Fitting a nanobody to a helix and strand on Cas2

This site on the CRISPR-associated endonuclease Cas2 from Roseomonas marmotae poses a mixed chemical problem. A helix and a neighbouring strand present hydrophobic side chains, while the loop between them is crowded with aspartates and arginines. A binder has to cover the greasy parts without stranding the charges. All structures and binding effects described here were computed, not measured.

Target sequence: MYVLITYDVEARRTRRFHKLLSRYLVQEQNSVFGGEMTNATLLRLHRELAKIARDDDRVFQVIAENRHNVAVSLLCKSDTNATLRNVAHDHHIKNNMVL

Starting nanobody: QVQLQESGGGLVQAGGSLRLSCAASGNLYYPYPVGWYRQAPGKERELVASINGLGNTYYADSVKGRFTISRDNAKNTVYLQMNSLKPEDTAVYYCAASRRIIFNPRLFYESDVDYWGQGTQVTVSS

Predicted complex (target, then binder):
Amino acid sequence: MYVLITYDVEARRTRRFHKLLSRYLVQEQNSVFGGEMTNATLLRLHRELAKIARDDDRVFQVIAENRHNVAVSLLCKSDTNATLRNVAHDHHIKNNMVL
Amino acid sequence: QVQLQESGGGLVQAGGSLRLSCAASGNLYYPYPVGWYRQAPGKERELVASINGLGNTYYADSVKGRFTISRDNAKNTVYLQMNSLKPEDTAVYYCAASRRIIFNPRLFYESDVDYWGQGTQVTVSS
């Protein structure tokens, strides 16, 4: 399944969330992580999130059962008048990513 | 789109029991928090019980020990078992779900709710 997770926590606490989520998911933007995982792996991630989160934290997630039902893209401008274009999709498809 | 449907409400004598069901069209067996709210005539809606994605539960003091919330992921259904019912439990009961990860089920606020059911009436006669 595909999972997207975002968080909005105090700046001093973002490092722990970033470090944890980077073990499971690809960072798409600041505080935005996405990738494929099993339900068992997602539940393990939830347990680890619970260890670092405050009681009043809210972490947003989107789950799609079938990865093929999800299009992931990054819209970027190359200059002031540039048309937005998909960058992240191209990197994932070509399998020639430097990352 | 997730749609929630409550069932199991009705009329019961004081001291009796009812089991409410909240069936979801969609994916509630992934760790979405679910809560049961109730609203009596002329009163504000209040959180009665909730369950988070890890299975941690919360109960309002007025129902603790009498009500039990549970989840069947295979059926995409959340239950509220209500025992030792009192006339004060008379209300419309609503199930609610959120797409957020909520770590303390006591802190399941109405502002967190993404999906509401239509409600089911529970009436407890004296």

Numbering runs sequentially along each chain, not by an antibody scheme. In the starting model, the binder's CDR3 lay along the target's strand and loop, CDR2 met the helix, and CDR1 sat near the strand's far end.

Step 1 was Asp112→Gly in CDR3. With this substitution, binding was expected to decrease sharply relative to the starting design. The aspartate had formed a salt bridge with target Arg58, and the glycine variant could not be placed reliably. Losing that charge partner was a likely cause, though added loop flexibility may have contributed.

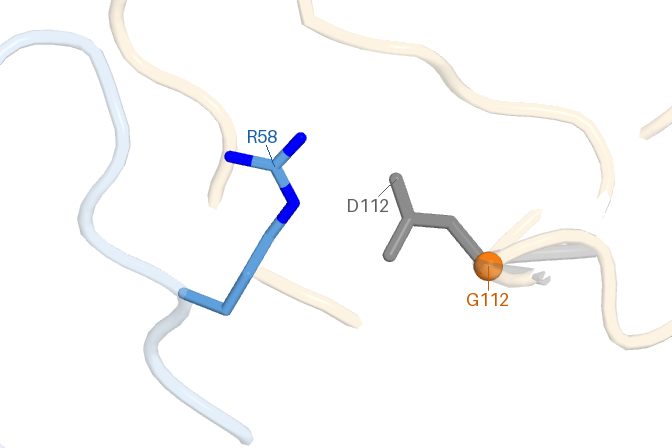
Asp112→Gly laid onto the earlier pose beside target Arg58, with the old side chain gray, the new residue orange and the target blue. The close-ups each come from a single predicted structure, whose polar contacts are dashed; some don't hold up in repeat predictions, and the text doesn't count them.

Step 2, Pro31→Phe in CDR1, gave a binder predicted to hold the target more tightly, and it became the running best. Proline had made no steady contact, whereas phenylalanine packed against target Asn39, Leu42, Leu43 and His46 on the helix and Ile63 on the strand. Covering this largely hydrophobic patch apparently outweighed losing binder Tyr29's hydrogen bond to target Glu65 and binder Tyr30's contact with Ile63.

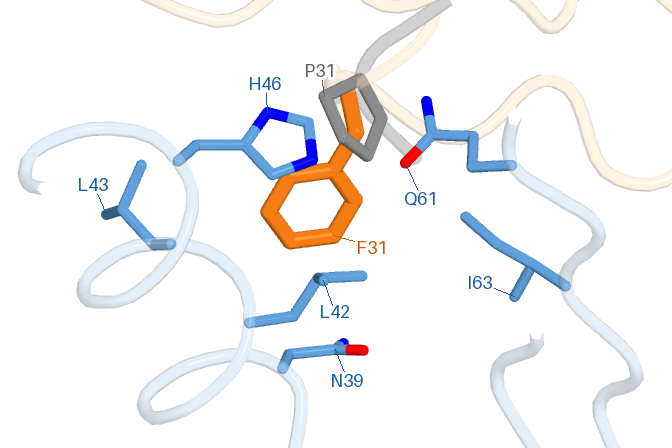
Pro31→Phe among target Asn39, Leu42, Leu43, His46, Gln61 and Ile63.

Step 3, Phe103→Leu in CDR3, amounted to a large predicted setback. The ring had nestled among target Leu49, Ala50, Ala53, Asp57 and Val59, where helix, loop and strand meet. Leucine yielded no dependable binding arrangement, suggesting that a smaller, branched hydrophobe could not fill that pocket.

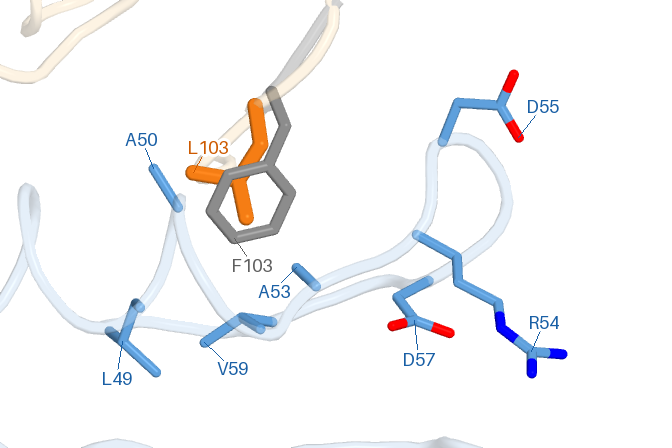
Phe103→Leu with target Leu49, Ala50, Ala53, Asp57 and Val59.

Step 4 tried Phe103→His, and the modelled grip was far looser than before. Again the complex could not be modelled with confidence. Histidine kept a flat ring, but was probably too small and polar for the mostly nonpolar pocket.

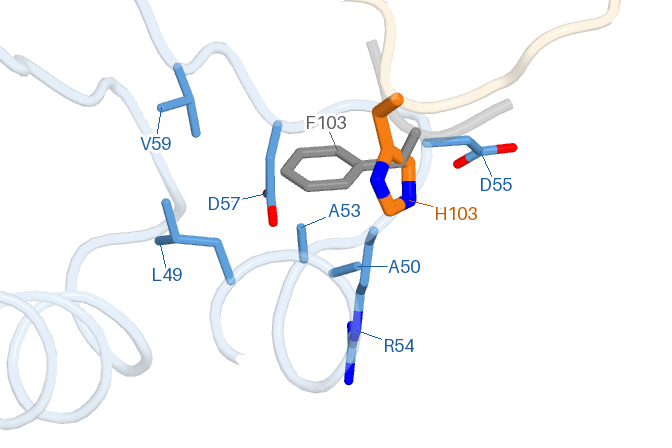
Phe103→His with target Leu49, Ala50, Ala53, Asp57 and Val59.

Step 5, Arg99→Lys in CDR3, appeared to compromise predicted binding severely. Arginine had rested against target Phe60 and made a backbone hydrogen bond to target Gln61, while lysine only grazed Gln61. Since the charge was unchanged, packing and backbone alignment seemed to be what mattered.

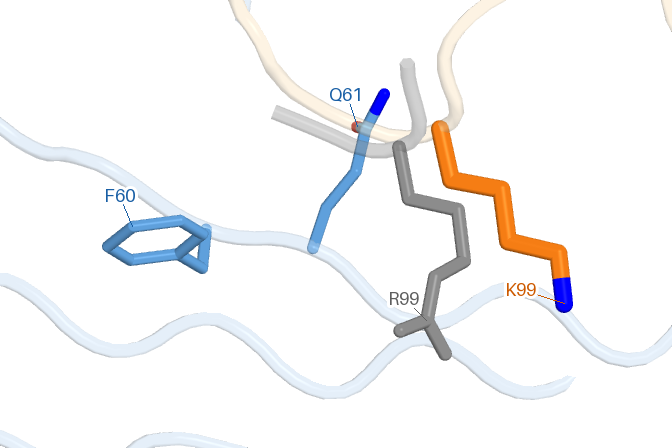
Arg99→Lys beside target Phe60 and Gln61.

Step 6 was Gly53→Ser in CDR2. Judged against the running best, it improved computed binding and was kept. Glycine had only brushed target Leu43, but serine hydrogen-bonded to target His46, plausibly supplying a polar partner with little added bulk. The gain came despite binder Arg100 approaching the like-charged target Arg58.

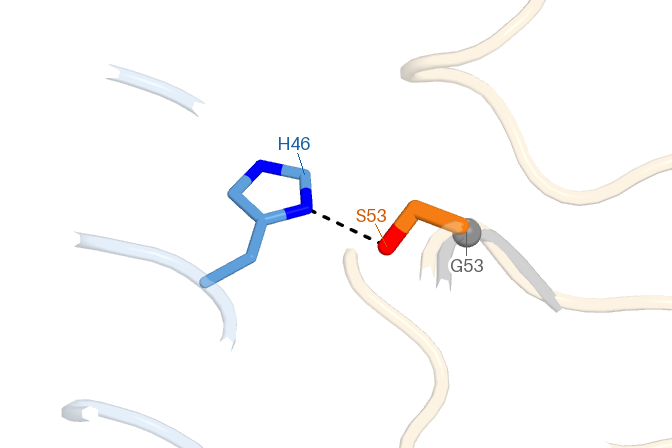
Gly53→Ser beside target His46.

Step 7 made Leu28→Gly in CDR1, and binding was expected to stay about level, so leucine remained. Its packing against target Ile63 dwindled to a glancing touch with glycine, suggesting that this contact contributed little.

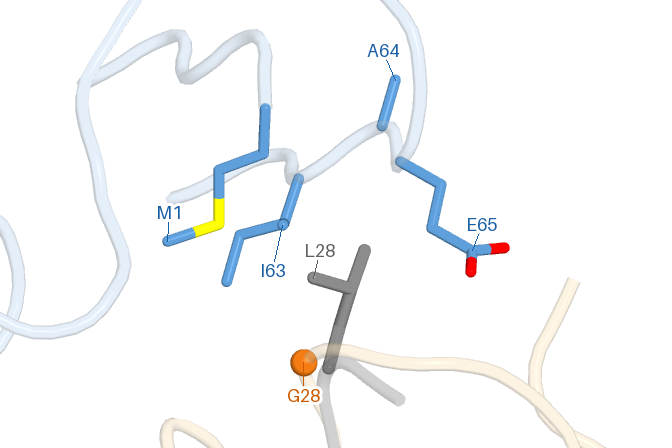
Leu28→Gly near target Met1, Ile63, Ala64 and Glu65.

Step 8, Ser53→His, gave a binder predicted to bind much more loosely. Histidine leaned on target His46 without serine's hydrogen bond, and binder Tyr30 lost contact with target Asn39. The position seemed to suit a small hydrogen-bonding group better than a bulky one.

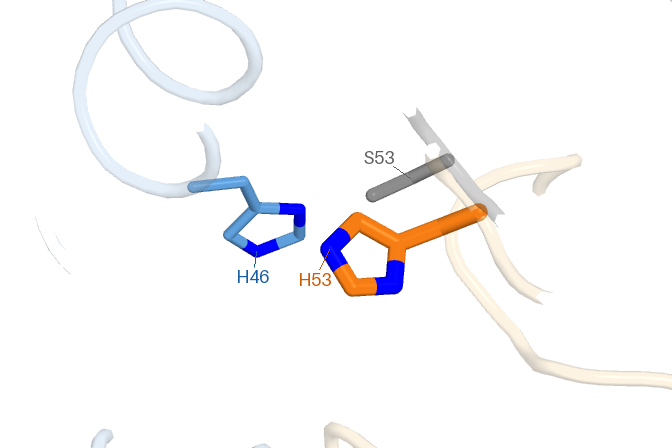
Ser53→His beside target His46.

Step 9 combined Tyr30→Gln in CDR1 with Arg99→Leu. The prediction was an improvement, and both were carried forward. Glutamine only skimmed target Asn39, where tyrosine had packed. Leucine kept the backbone hydrogen bond with target Gln61 and restored packing on target Phe60, which arginine had by then lost. Binder Leu107 gained contacts with target Asp56 and Arg58, and binder Arg100's charge no longer crowded Arg58. Leucine against an aromatic ring made chemical sense, but neither substitution was tested alone.

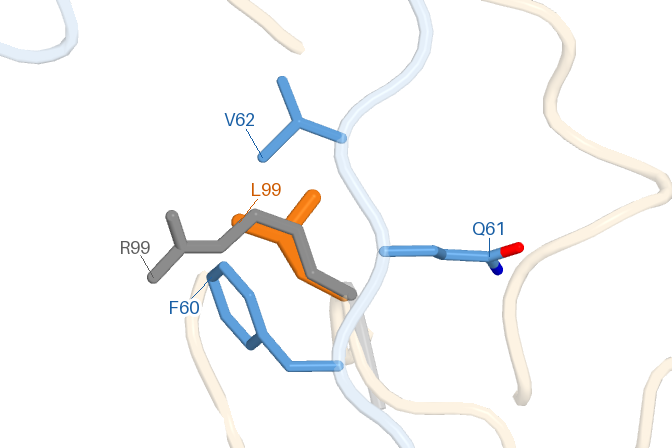
Arg99→Leu beside target Phe60, Gln61 and Val62.

Step 10 tried Glu110→Leu in CDR3. The modelled grip was essentially no tighter or looser, and the substitution was dropped. Neither side chain steadily touched the target.

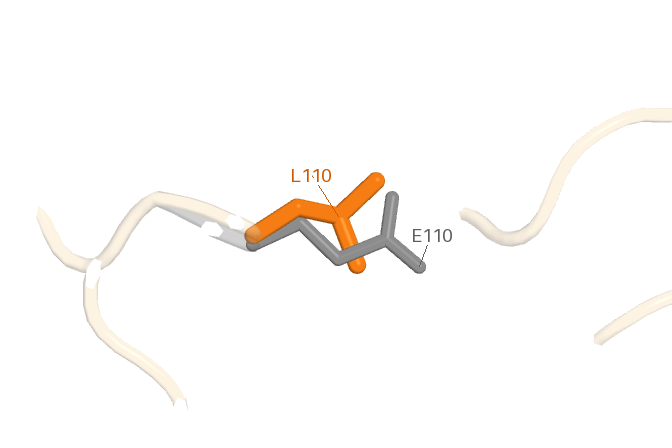
Glu110→Leu, with no target residue close enough to draw.

Step 11, Gly55→Asp in CDR2, appeared neutral in the prediction and was not kept. Neither residue engaged the target. Contacts shifted elsewhere, with binder Ile102 replacing Tyr109 against target Arg58, to no evident net effect.

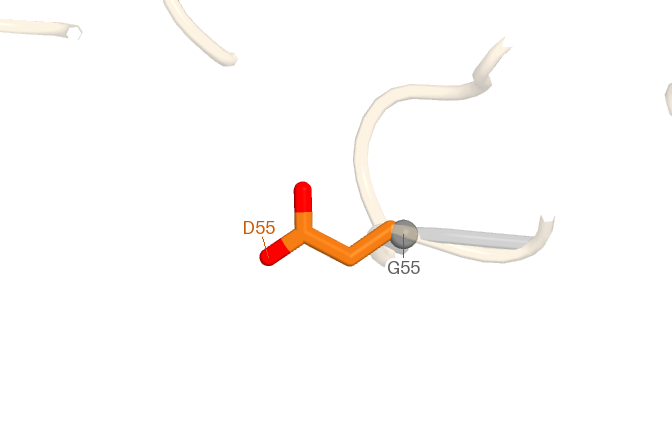
Gly55→Asp, with no target residue within drawing range.

Step 12 paired Asn56→Asp in CDR2 with Glu110→Leu. Judged against the running best, they conferred no real change in computed binding and were set aside. Both positions lacked stable target contacts before and after.

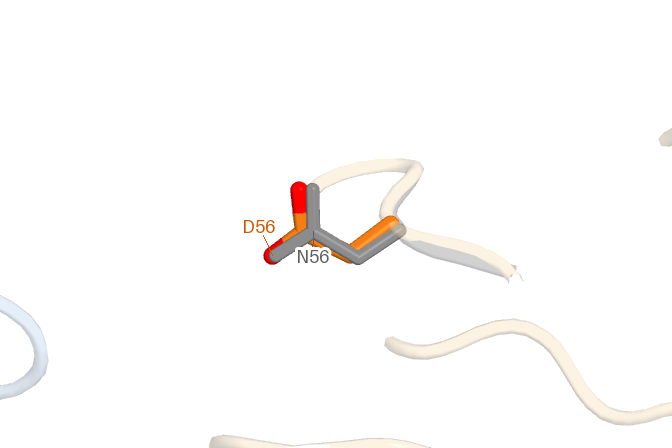
Asn56→Asp, with no target residue near enough to show.

Step 13 combined Gln30→His with Asp112→Asn, and binding was expected to fall steeply. Histidine, like glutamine, scarcely reached target Asn39. Asparagine, similar to aspartate in shape but uncharged, lost the salt bridge to target Arg58, and CDR3 also shed packing against target Asp55, Asp56 and Asp57. Together with step 1, this pointed toward the missing charge, although an effect of histidine could not be excluded.

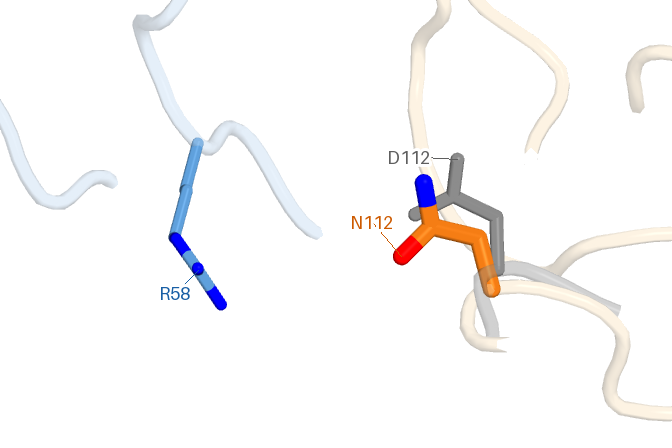
Asp112→Asn beside target Arg58.

Step 14, Asp114→Asn in CDR3, gave a binder predicted to bind more loosely. Neither residue made steady target contact, so direct contacts did not explain it. Binder Leu107 lost its hold on the target loop and binder Arg100 approached target Arg58, so the aspartate may have helped organize CDR3 or balance its charge.

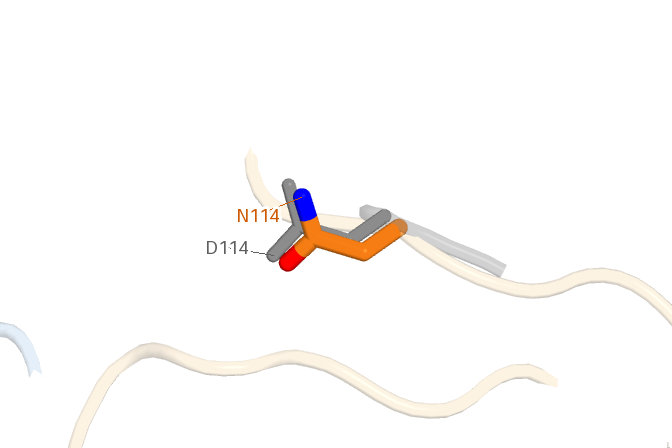
Asp114→Asn, with no target residue close enough to draw.

Step 15 paired Leu54→Phe in CDR2 with Leu99→Val, and the computed result was a large setback. Phenylalanine kept contact with target His46 but traded Arg47 for Ala50. Valine still touched target Phe60 but lost the backbone hydrogen bond with Gln61. Either the larger ring or the disturbed strand pairing could have been responsible.

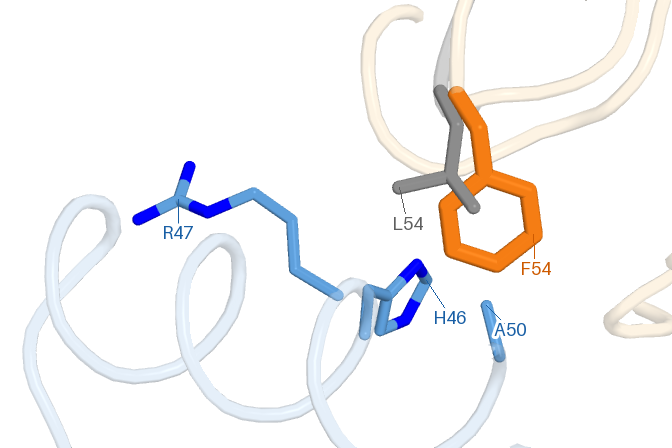
Leu54→Phe beside target His46, Arg47 and Ala50.

Step 16 tried Phe103→Asn, and the predicted grip was far looser. Of the ring's pocket contacts, asparagine retained only target Ala50. New hydrogen bonds from binder Arg100 to the backbone of target Asp55 and Asp57 apparently could not make up for an underfilled pocket.

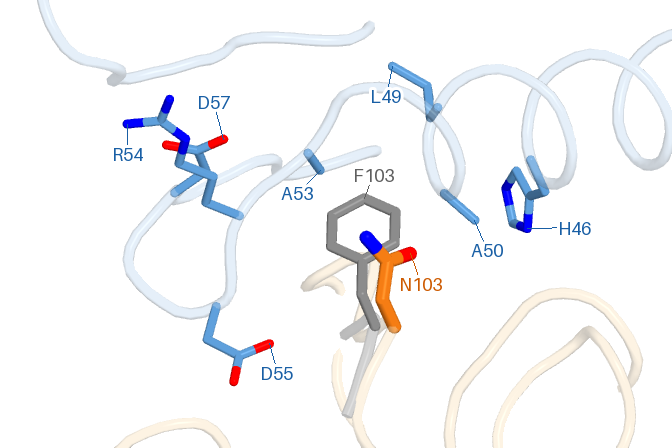
Phe103→Asn with target His46, Leu49, Ala50, Ala53 and Asp57.

Step 17, Phe103→Tyr, appeared to compromise modelled binding badly. Tyrosine still met target Leu49, Ala50 and Ala53 but lost Asp57 and Val59, while binder Leu107 and Tyr109 lost contacts with the target loop. The extra hydroxyl probably kept the ring from seating fully.

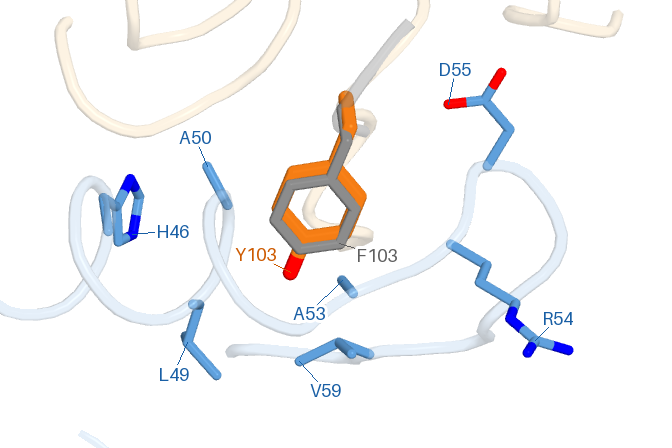
Phe103→Tyr with target His46, Leu49, Ala50, Ala53 and Val59.

The best design overall came from step 9 and carried Tyr30→Gln, Pro31→Phe, Gly53→Ser and Arg99→Leu. It was predicted to bind far better than the start, with a confidently modelled interface.

Final sequence: QVQLQESGGGLVQAGGSLRLSCAASGNLYQFYPVGWYRQAPGKERELVASINSLGNTYYADSVKGRFTISRDNAKNTVYLQMNSLKPEDTAVYYCAASLRIIFNPRLFYESDVDYWGQGTQVTVSS

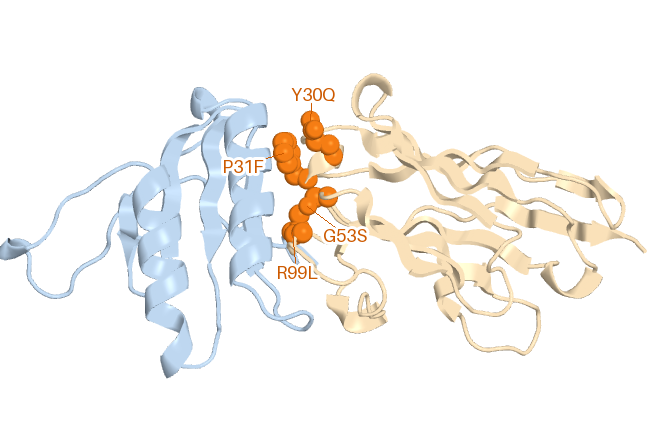
The final complex, with the target pale blue, the binder pale orange and side chains that differ from the start as orange spheres.

For this target, the predictions favored two aromatic anchors on the binder: Phe31 across the helix and strand, and Phe103 in the pocket by the loop. They also favored backbone pairing from binder Leu99 and Ile101 to target Gln61 and Val59, a small hydrogen-bonding side chain at binder position 53 for target His46, and a carboxylate at binder position 112 for target Arg58. Binder Asp114 was worth keeping despite its lack of steady contact, whereas the substitutions tried at binder positions 28, 55, 56 and 110 made little difference. The changes to avoid, by these predictions, were a smaller or more polar residue at 103, bulk at 53, loss of the charge at 112, and substitutions that loosened the pairing with the target's strand.